# Side-chain preferences of a minibinder against a mannitol transporter subunit

The target was subunit IIB of the PTS mannitol transporter from Lactobacillales.

Target sequence: MTQLFAEDTVYISEQQDQKSVFKEIAHKLFEKGLVTEEYLDNLIDREEHYPTALPLSPIDSSLPNIAIPHTESQFVNVTRIVPVKLEHAITFHNMILPDEKLEVSFLFMILNNEEKEQAGLLAAIMDFINRQDKEALIKFFNSENPERIYQFLENNF

Starting minibinder: NDNDPSPEGRRRRKLRRIRLIASQIKEDIVILKRLIRELEQVSLADRYQQFIQYVAIFIVIQRIRYKTDVIGELIRQLARGE

Predicted starting complex, target first:
């Protein structure tokens, strides 16, 4: 059974730039055996060339911008979605309009060990966001408690 | 021999890898065509479903771009005699 979320892979990050967040989280994931040694460098490179930030304003203007950083399956040992609350908004680039900078406050880092499932994981994240009550979703994105973030996802994903 | 370390072996493996990636691009194009047909069915008033479909399409576009870049690098390696 694939566990998409785990309480011990929900993080709050105090880092103030993209590479520092990626370094912090990649180190934690590596210590758990979830990613390879090469994961970090490939994650950074992929985000630089194929940015992943998405504005959620089409859903509701009060929702924050998010990003879905990921890299190739050969650098990942499991299928998992790693939620990361960013205490400091961090500049990413818009996935669709890559010249546009977006201030991102929440990440869904995607670990995809099975190449064919990537589009499905993204679709599941967007479907989850669309189904939620807007006030509940705003509270979720503003939570700084990993246990509450995990429980909301477990109950509603 | 797939394990042949000679220049000829390395070339064969790169060409085989290029063919496999090209086949994966073909599959991605099928997916892209389906997503575009689905977008054509989305009501103009349904801004959320349009956004979801744009994101799905762009994800597939990025997958194709990545794969073509990998093929390009393999070709450059072959041109350099690697």
């Amino acid at each position: 059974m694939t566990q998409l979320f785990a309480e011990d892979t929900v993080y709050i990050s105090e880092q103030q730039d993209q590479k520092s967040v990626f370094k912090e989280i990649a180190h934690k994931l590596f210590e758990k055996g979830l990613v390879t040694e090469e994961y970090l460098d490939n994650l950074i490179d992929r985000e630089e060339h194929y940015p992943t930030a998405l504005p959620l304003s089409p859903i509701d203007s009060s929702l924050p911008n998010i990003a879905i950083p990921h890299t190739e399956s050969q650098f990942v040992n499991v299928t998992r979605i790693v939620p990361v609350k960013l205490e400091h908004a961090i500049t990413f680039h818009n996935m669709i309009l890559p010249d546009e900078k977006l201030e991102v406050s929440f990440l869904f880092m995607i670990l995809n060990n099975e190449e064919k499932e990537q589009a499905g994981l993204l679709a599941a994240i967007m479907d989850f966001i669309n189904r939620q009550d807007k006030e509940a979703l705003i509270k979720f994105f503003n939570s700084e408690n990993p246990e509450r973030i995990y429980q909301f996802l477990e109950n509603n994903f | 021999n797939d394990n042949d370390p000679s220049p000829e072996g390395r070339r064969r493996r790169k060409l085989r890898r290029i063919r496999l990636i090209a086949s994966q691009i073909k599959e991605d194009i099928v997916i892209l065509k389906r997503l575009i047909r689905e977008l054509e069915q989305v009501s103009l008033a349904d801004r959320y479903q349009q956004f979801i479909q744009y994101v799905a399409i762009f994800i597939v576009i990025q997958r194709i771009r990545y794969k073509t870049d990998v093929i390009g690098e393999l070709i450059r390696q072959l041109a350099r005699g690697e």

Every structure described here was predicted, and every outcome was computed from the predicted interface rather than measured.

## The Pro55 edge and the Glu115 helix of the target

The first candidate changed binder phenylalanine 51 to tyrosine, and modelling suggested that the swap enhanced recognition of the target. The starting design could not be placed reliably on the target, whereas Tyr51, on the binder's second helix, lay against target Pro55 and Pro58 and hydrogen-bonded to the backbone of Pro55. The added hydroxyl may have fixed the position of a ring already suited to proline surfaces. This candidate became the working design.

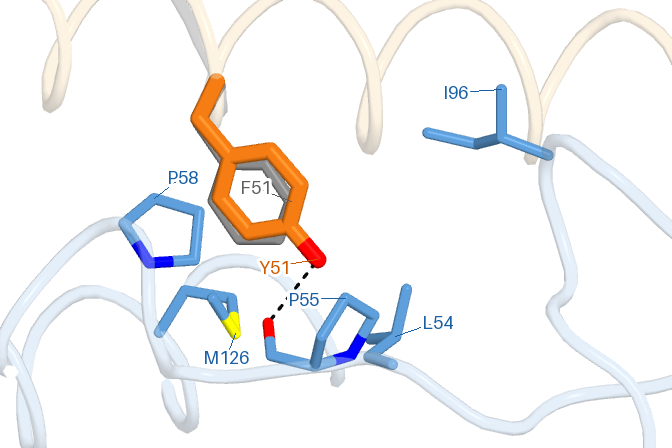
Phenylalanine 51 to tyrosine, with the old side chain in gray, the new one in orange and target residues, including Pro55 and Pro58, in blue. The close-ups each come from a single predicted structure, whose polar contacts are dashed; the text goes by what most predictions agree on, which may be fewer bonds.

Following the swap of aspartate 28 to asparagine, on the first helix, the binder was predicted to hold the target about as tightly as before. Asp28 had no stable partner, while Asn28 hydrogen-bonded to target Glu115. Binder Ile52 and Ile59 gained packing, but binder Tyr48 lost its hydrogen bond to the backbone of target Met126. These changes may have offset one another, and Asp28 was retained.

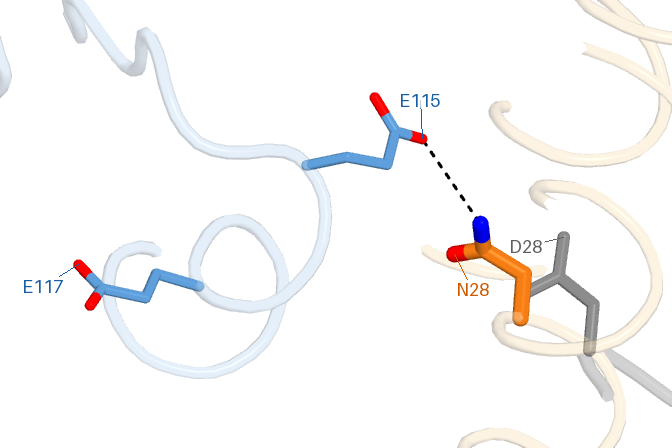
Aspartate 28 to asparagine, beside target Glu115 and Glu117.

Changing binder isoleucine 59 to phenylalanine probably tightened binding, according to the predictions. The isoleucine had touched target Met95 and Leu122; the phenylalanine kept these and also reached Ile68, His70, Gln118 and Ala119. The larger ring appeared to fill a mostly nonpolar pocket that the branched side chain had only partly occupied. The swap was carried forward.

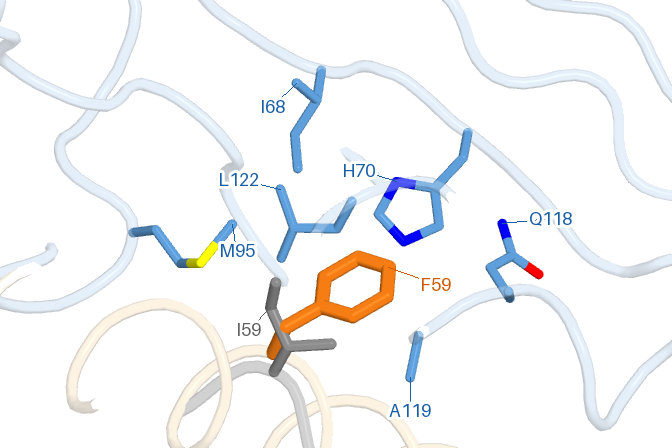
Isoleucine 59 to phenylalanine, among target Ile68, His70, Met95, Gln118, Ala119 and Leu122.

With the swap of arginine 63 to tyrosine in place, the binder's computed binding was far worse. Arg63 had formed a salt bridge with target Glu115 and hydrogen bonds to that residue's backbone and to Gln118. Tyr63 merely rested against target Arg46 and Gln118. A rigid, neutral ring seemed unable to satisfy this polar site as a flexible, charged side chain could, and the candidate was set aside.

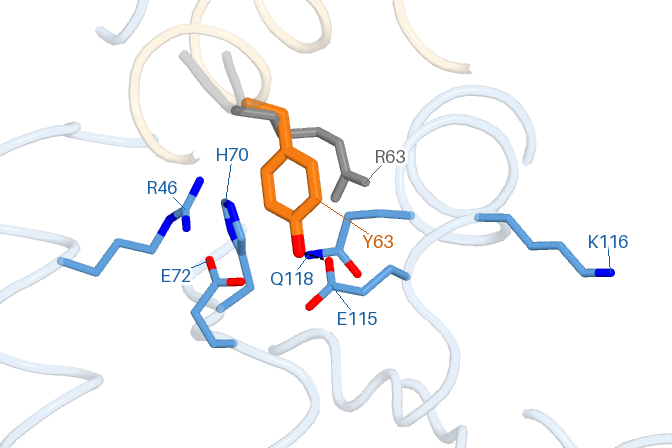
Arginine 63 to tyrosine, near target Arg46, Glu115 and Gln118.

For the candidate that changed binder lysine 67 to asparagine, the prediction was much weaker binding. Lys67 had lain along target Glu115 and paired with its charge, and after the swap the binder had no dependable placement. Asparagine lacks both the reach and the charge of lysine, and either could have mattered. Lys67 stayed.

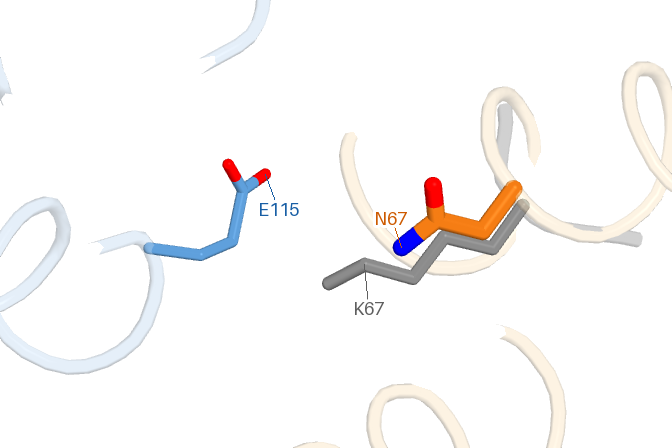
Lysine 67 to asparagine, with target Glu115.

## The periphery and the polar site near target Gln118

The swap of binder glutamine 49 to leucine was expected to leave binding essentially as it was. Gln49 had only grazed target Asn130, and Leu49 found no lasting contact, so its nonpolar surface presumably had little to cover. Binder Gln62 gained a hydrogen bond to the backbone of target Met95 without evident benefit, and the swap was not kept.

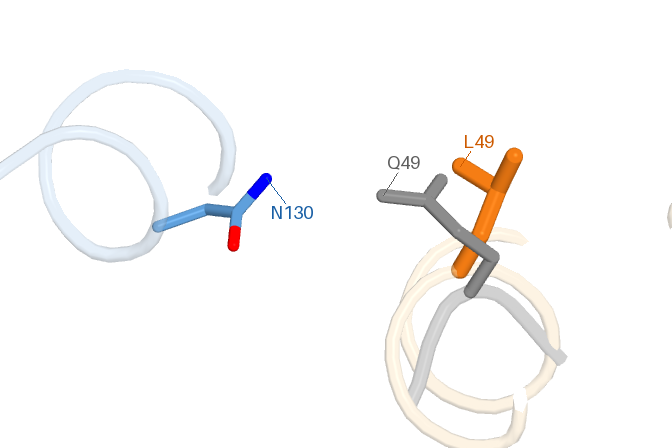
Glutamine 49 to leucine, near target Asn130.

Modelling suggested that changing binder arginine 17 to glutamine had little effect on recognition. Arg17, on the first helix, had brushed target Gln74, while Gln17 made no persistent contact, and binder Gln24 ceased to touch target Glu115. These outlying contacts seemed to contribute little. The working design was unchanged.

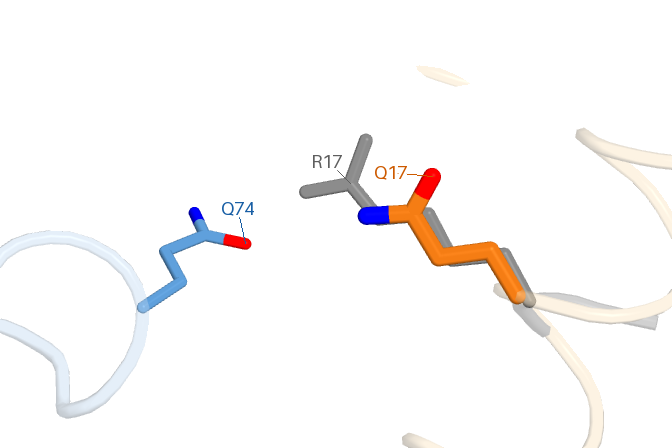
Arginine 17 to glutamine, with target Gln74.

After the swap of arginine 63 to glutamate, the binder was predicted to bind about as tightly as the working design. The links from position 63 to target Glu115 disappeared, as did the salt bridge from binder Lys67, but Glu63 paired with target Arg46 and hydrogen-bonded to His70 and Gln118. Because the site offered partners of both signs, a reversed charge could apparently build a replacement network where tyrosine had not. Arg63 remained in place.

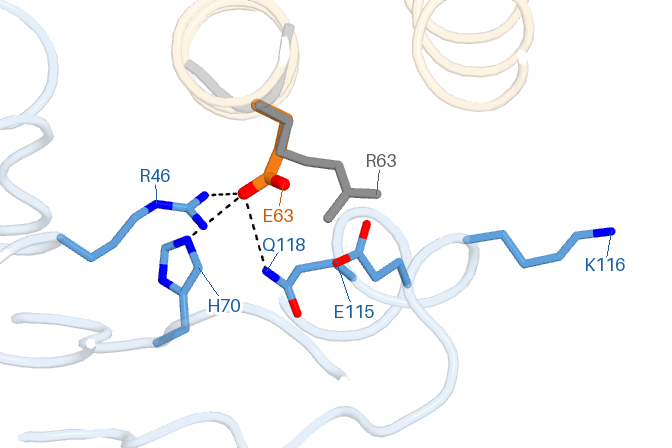
Arginine 63 to glutamate, among target Arg46, His70, Glu115 and Gln118.

## The Tyr50 and Ile59 loops of the target

Changing glutamine 62 to phenylalanine left the binder with a far weaker predicted hold on the target. Gln62 had lain against target Tyr50 and hydrogen-bonded to the backbone of Pro51; with Phe62, no convincing arrangement of the complex emerged. The ring may have been too bulky for a position so close to the loop's main chain. The swap was dropped.

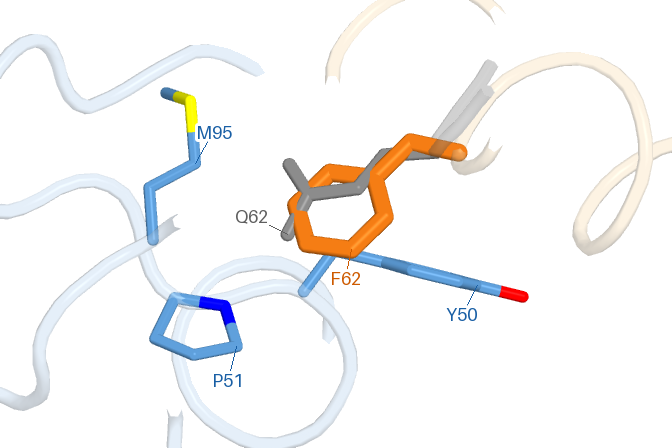
Glutamine 62 to phenylalanine, beside target Tyr50, Pro51 and Met95.

With tyrosine 48 changed to asparagine, the binder plausibly bound better, as modelled. Tyr48 had leaned on target Pro58 and Ile59. Asn48 still touched Ile59 and added hydrogen bonds to its backbone and to target Asn130. Elsewhere, binder Tyr51 reached target Ile59, binder Val55 met target Met126, and binder Gln62 bonded to the backbone of target Tyr50. The smaller polar residue may have let the helix settle more closely along its length, and this candidate became the working design.

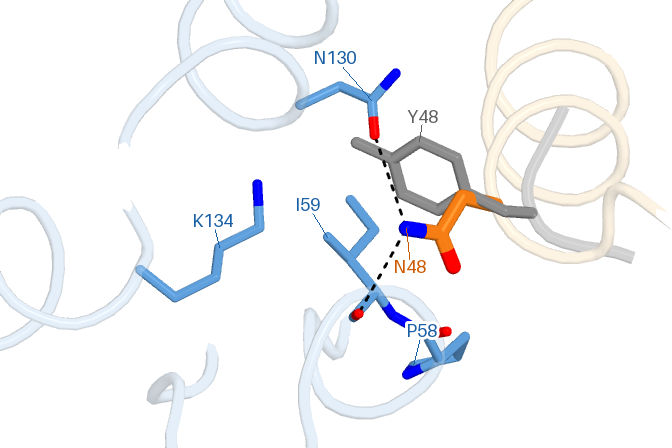
Tyrosine 48 to asparagine, with target Pro58, Ile59, Asn130 and Lys134.

When binder glutamine 62 was changed to phenylalanine in this new background, the computed result was weaker binding. Phe62 touched target Met95 but gave up the packing against Tyr50 and the hydrogen bonds to the backbones of Tyr50 and Pro51. This was again consistent with a large ring fitting poorly beside the loop, and Gln62 was retained.

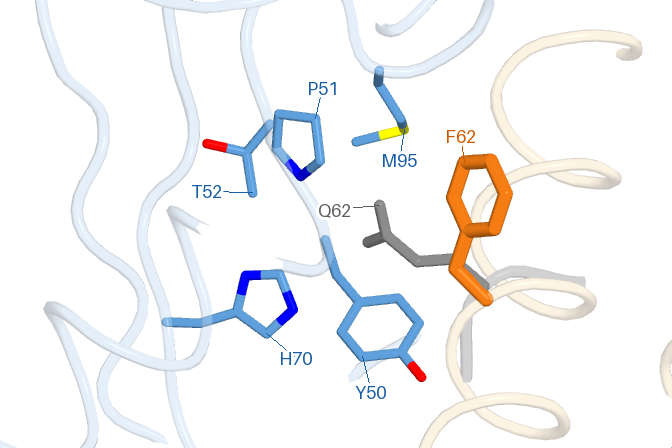
Glutamine 62 to phenylalanine, among target Tyr50, Pro51, Thr52, His70 and Met95.

The swap of binder tyrosine 66 to tryptophan was expected to make little difference to binding. Both rings lay against target Arg46, Tyr50 and Glu72 and hydrogen-bonded to Glu72, and tryptophan also reached His49. Meanwhile, binder Gln62 exchanged its backbone partners, target Tyr50 and Pro51, for Met95. That rearrangement may have cancelled any gain from the larger ring, and Tyr66 stayed.

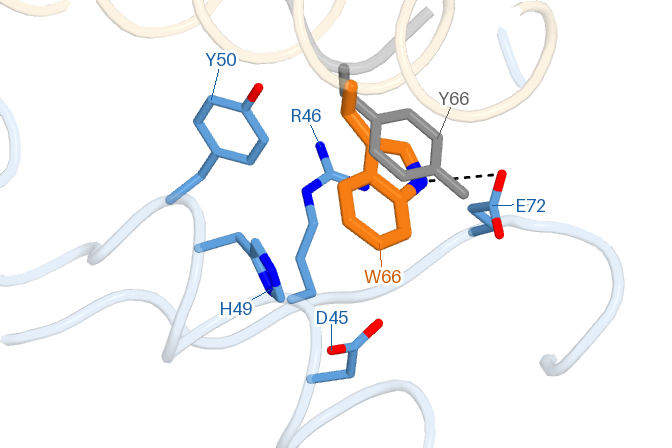
Tyrosine 66 to tryptophan, near target Arg46, His49, Tyr50 and Glu72.

## The surface around target Ile96 and the polar flanks

Modelling suggested that changing binder valine 55 to tyrosine hindered recognition. Val55 had nestled among target Leu54, Leu122 and Met126. Tyr55 kept Leu54 but otherwise lay toward Met95 and Ile96, with a hydrogen bond to Asn94, and binder Gln62 lost its bond to the backbone of target Tyr50. New packing by binder Ile31, Tyr51 and Ala56 did not compensate. The ring was probably too large for the nonpolar recess that valine occupied, and the candidate was set aside.

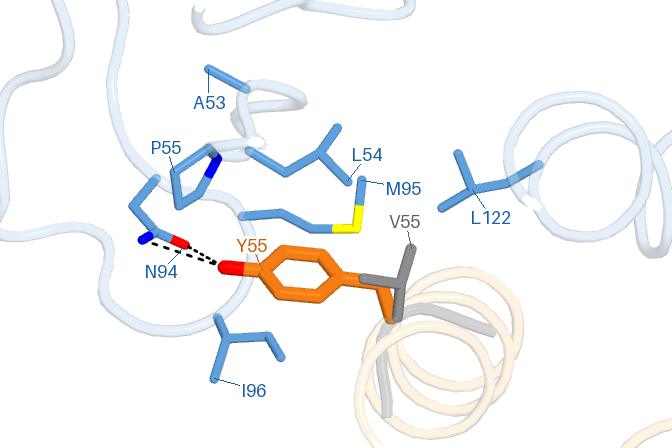
Valine 55 to tyrosine, with target Leu54, Asn94, Met95, Ile96 and Leu122.

Following the swap of phenylalanine 58 to alanine, the binder was predicted to bind more tightly. Both side chains touched target Ile96, so the contacts did not explain the gain, although relief of crowding was one possibility. Ala58 entered the working design.

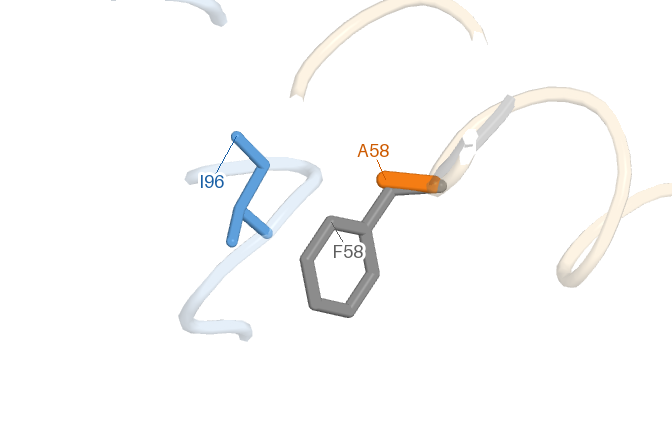
Phenylalanine 58 to alanine, beside target Ile96.

Changing binder glutamine 24 to tyrosine probably left binding about as tight, by the computed comparison. Either residue rested against target Glu115, and the aromatic ring found no further partner from its place on the first helix. Gln24 was kept.

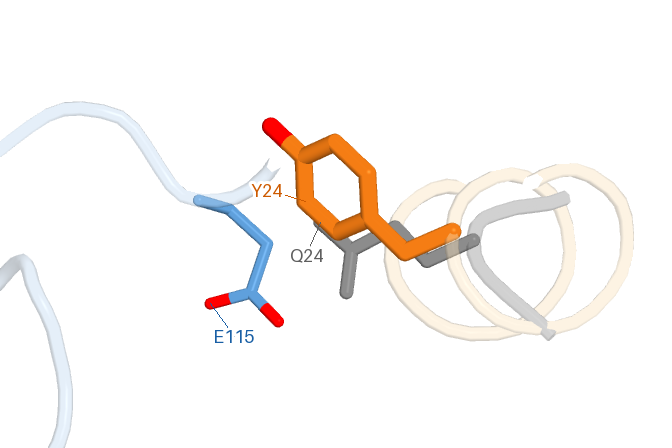
Glutamine 24 to tyrosine, with target Glu115.

With glutamine 62 changed to asparagine, the binder's modelled affinity was much the same. The shorter amide still touched target Tyr50 but no longer hydrogen-bonded to the backbones of Tyr50 and Pro51, and binder Arg63 lost its packing against target Gln118. Those hydrogen bonds therefore appeared dispensable, which pointed to bulk or shape as the likelier difficulty with phenylalanine. The swap was not carried forward.

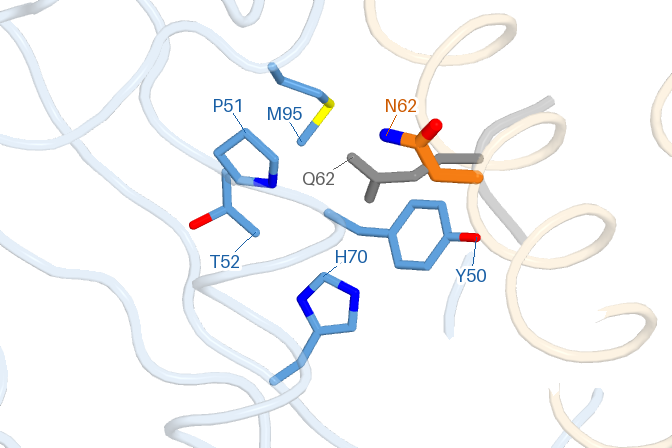
Glutamine 62 to asparagine, near target Tyr50, Pro51 and Met95.

## The interface as a whole

The best design combined phenylalanine 51 to tyrosine, isoleucine 59 to phenylalanine, tyrosine 48 to asparagine and phenylalanine 58 to alanine. It was predicted to bind far better than the starting design, and its interface was modelled with confidence.

Best design: NDNDPSPEGRRRRKLRRIRLIASQIKEDIVILKRLIRELEQVSLADRNQQYIQYVAIAFVIQRIRYKTDVIGELIRQLARGE

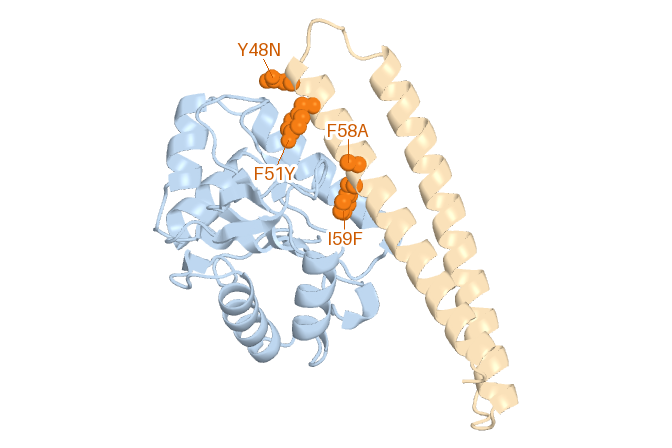
The whole final complex, with the target in pale blue, the binder in pale orange and the side chains that differ from the start as orange spheres.

The binder's second helix carried the interface, and swaps at first-helix positions 17, 24 and 28 made little difference. Along the more nonpolar stretch, the predictions favored a small amide at binder position 48, between target Ile59 and Asn130, and a tyrosine at 51 that could cover the target's prolines and bond to its backbone. They also favored a compact nonpolar residue at 55 against target Leu54, Leu122 and Met126, a small one at 58 opposite target Ile96, and an aromatic ring at 59 in the pocket lined by target Ile68, His70, Met95 and Leu122.

At the polar end of the helix, the predictions favored an amide of either length at binder position 62 and a flexible, charged residue at 63, able to pair with either target Glu115 or Arg46. Tyrosine and tryptophan served about equally at 66, and lysine was preferred at 67, beside target Glu115. They argued against aromatic rings at binder positions 48, 55, 58, 62 and 63, and against shortening Lys67 to a neutral amide.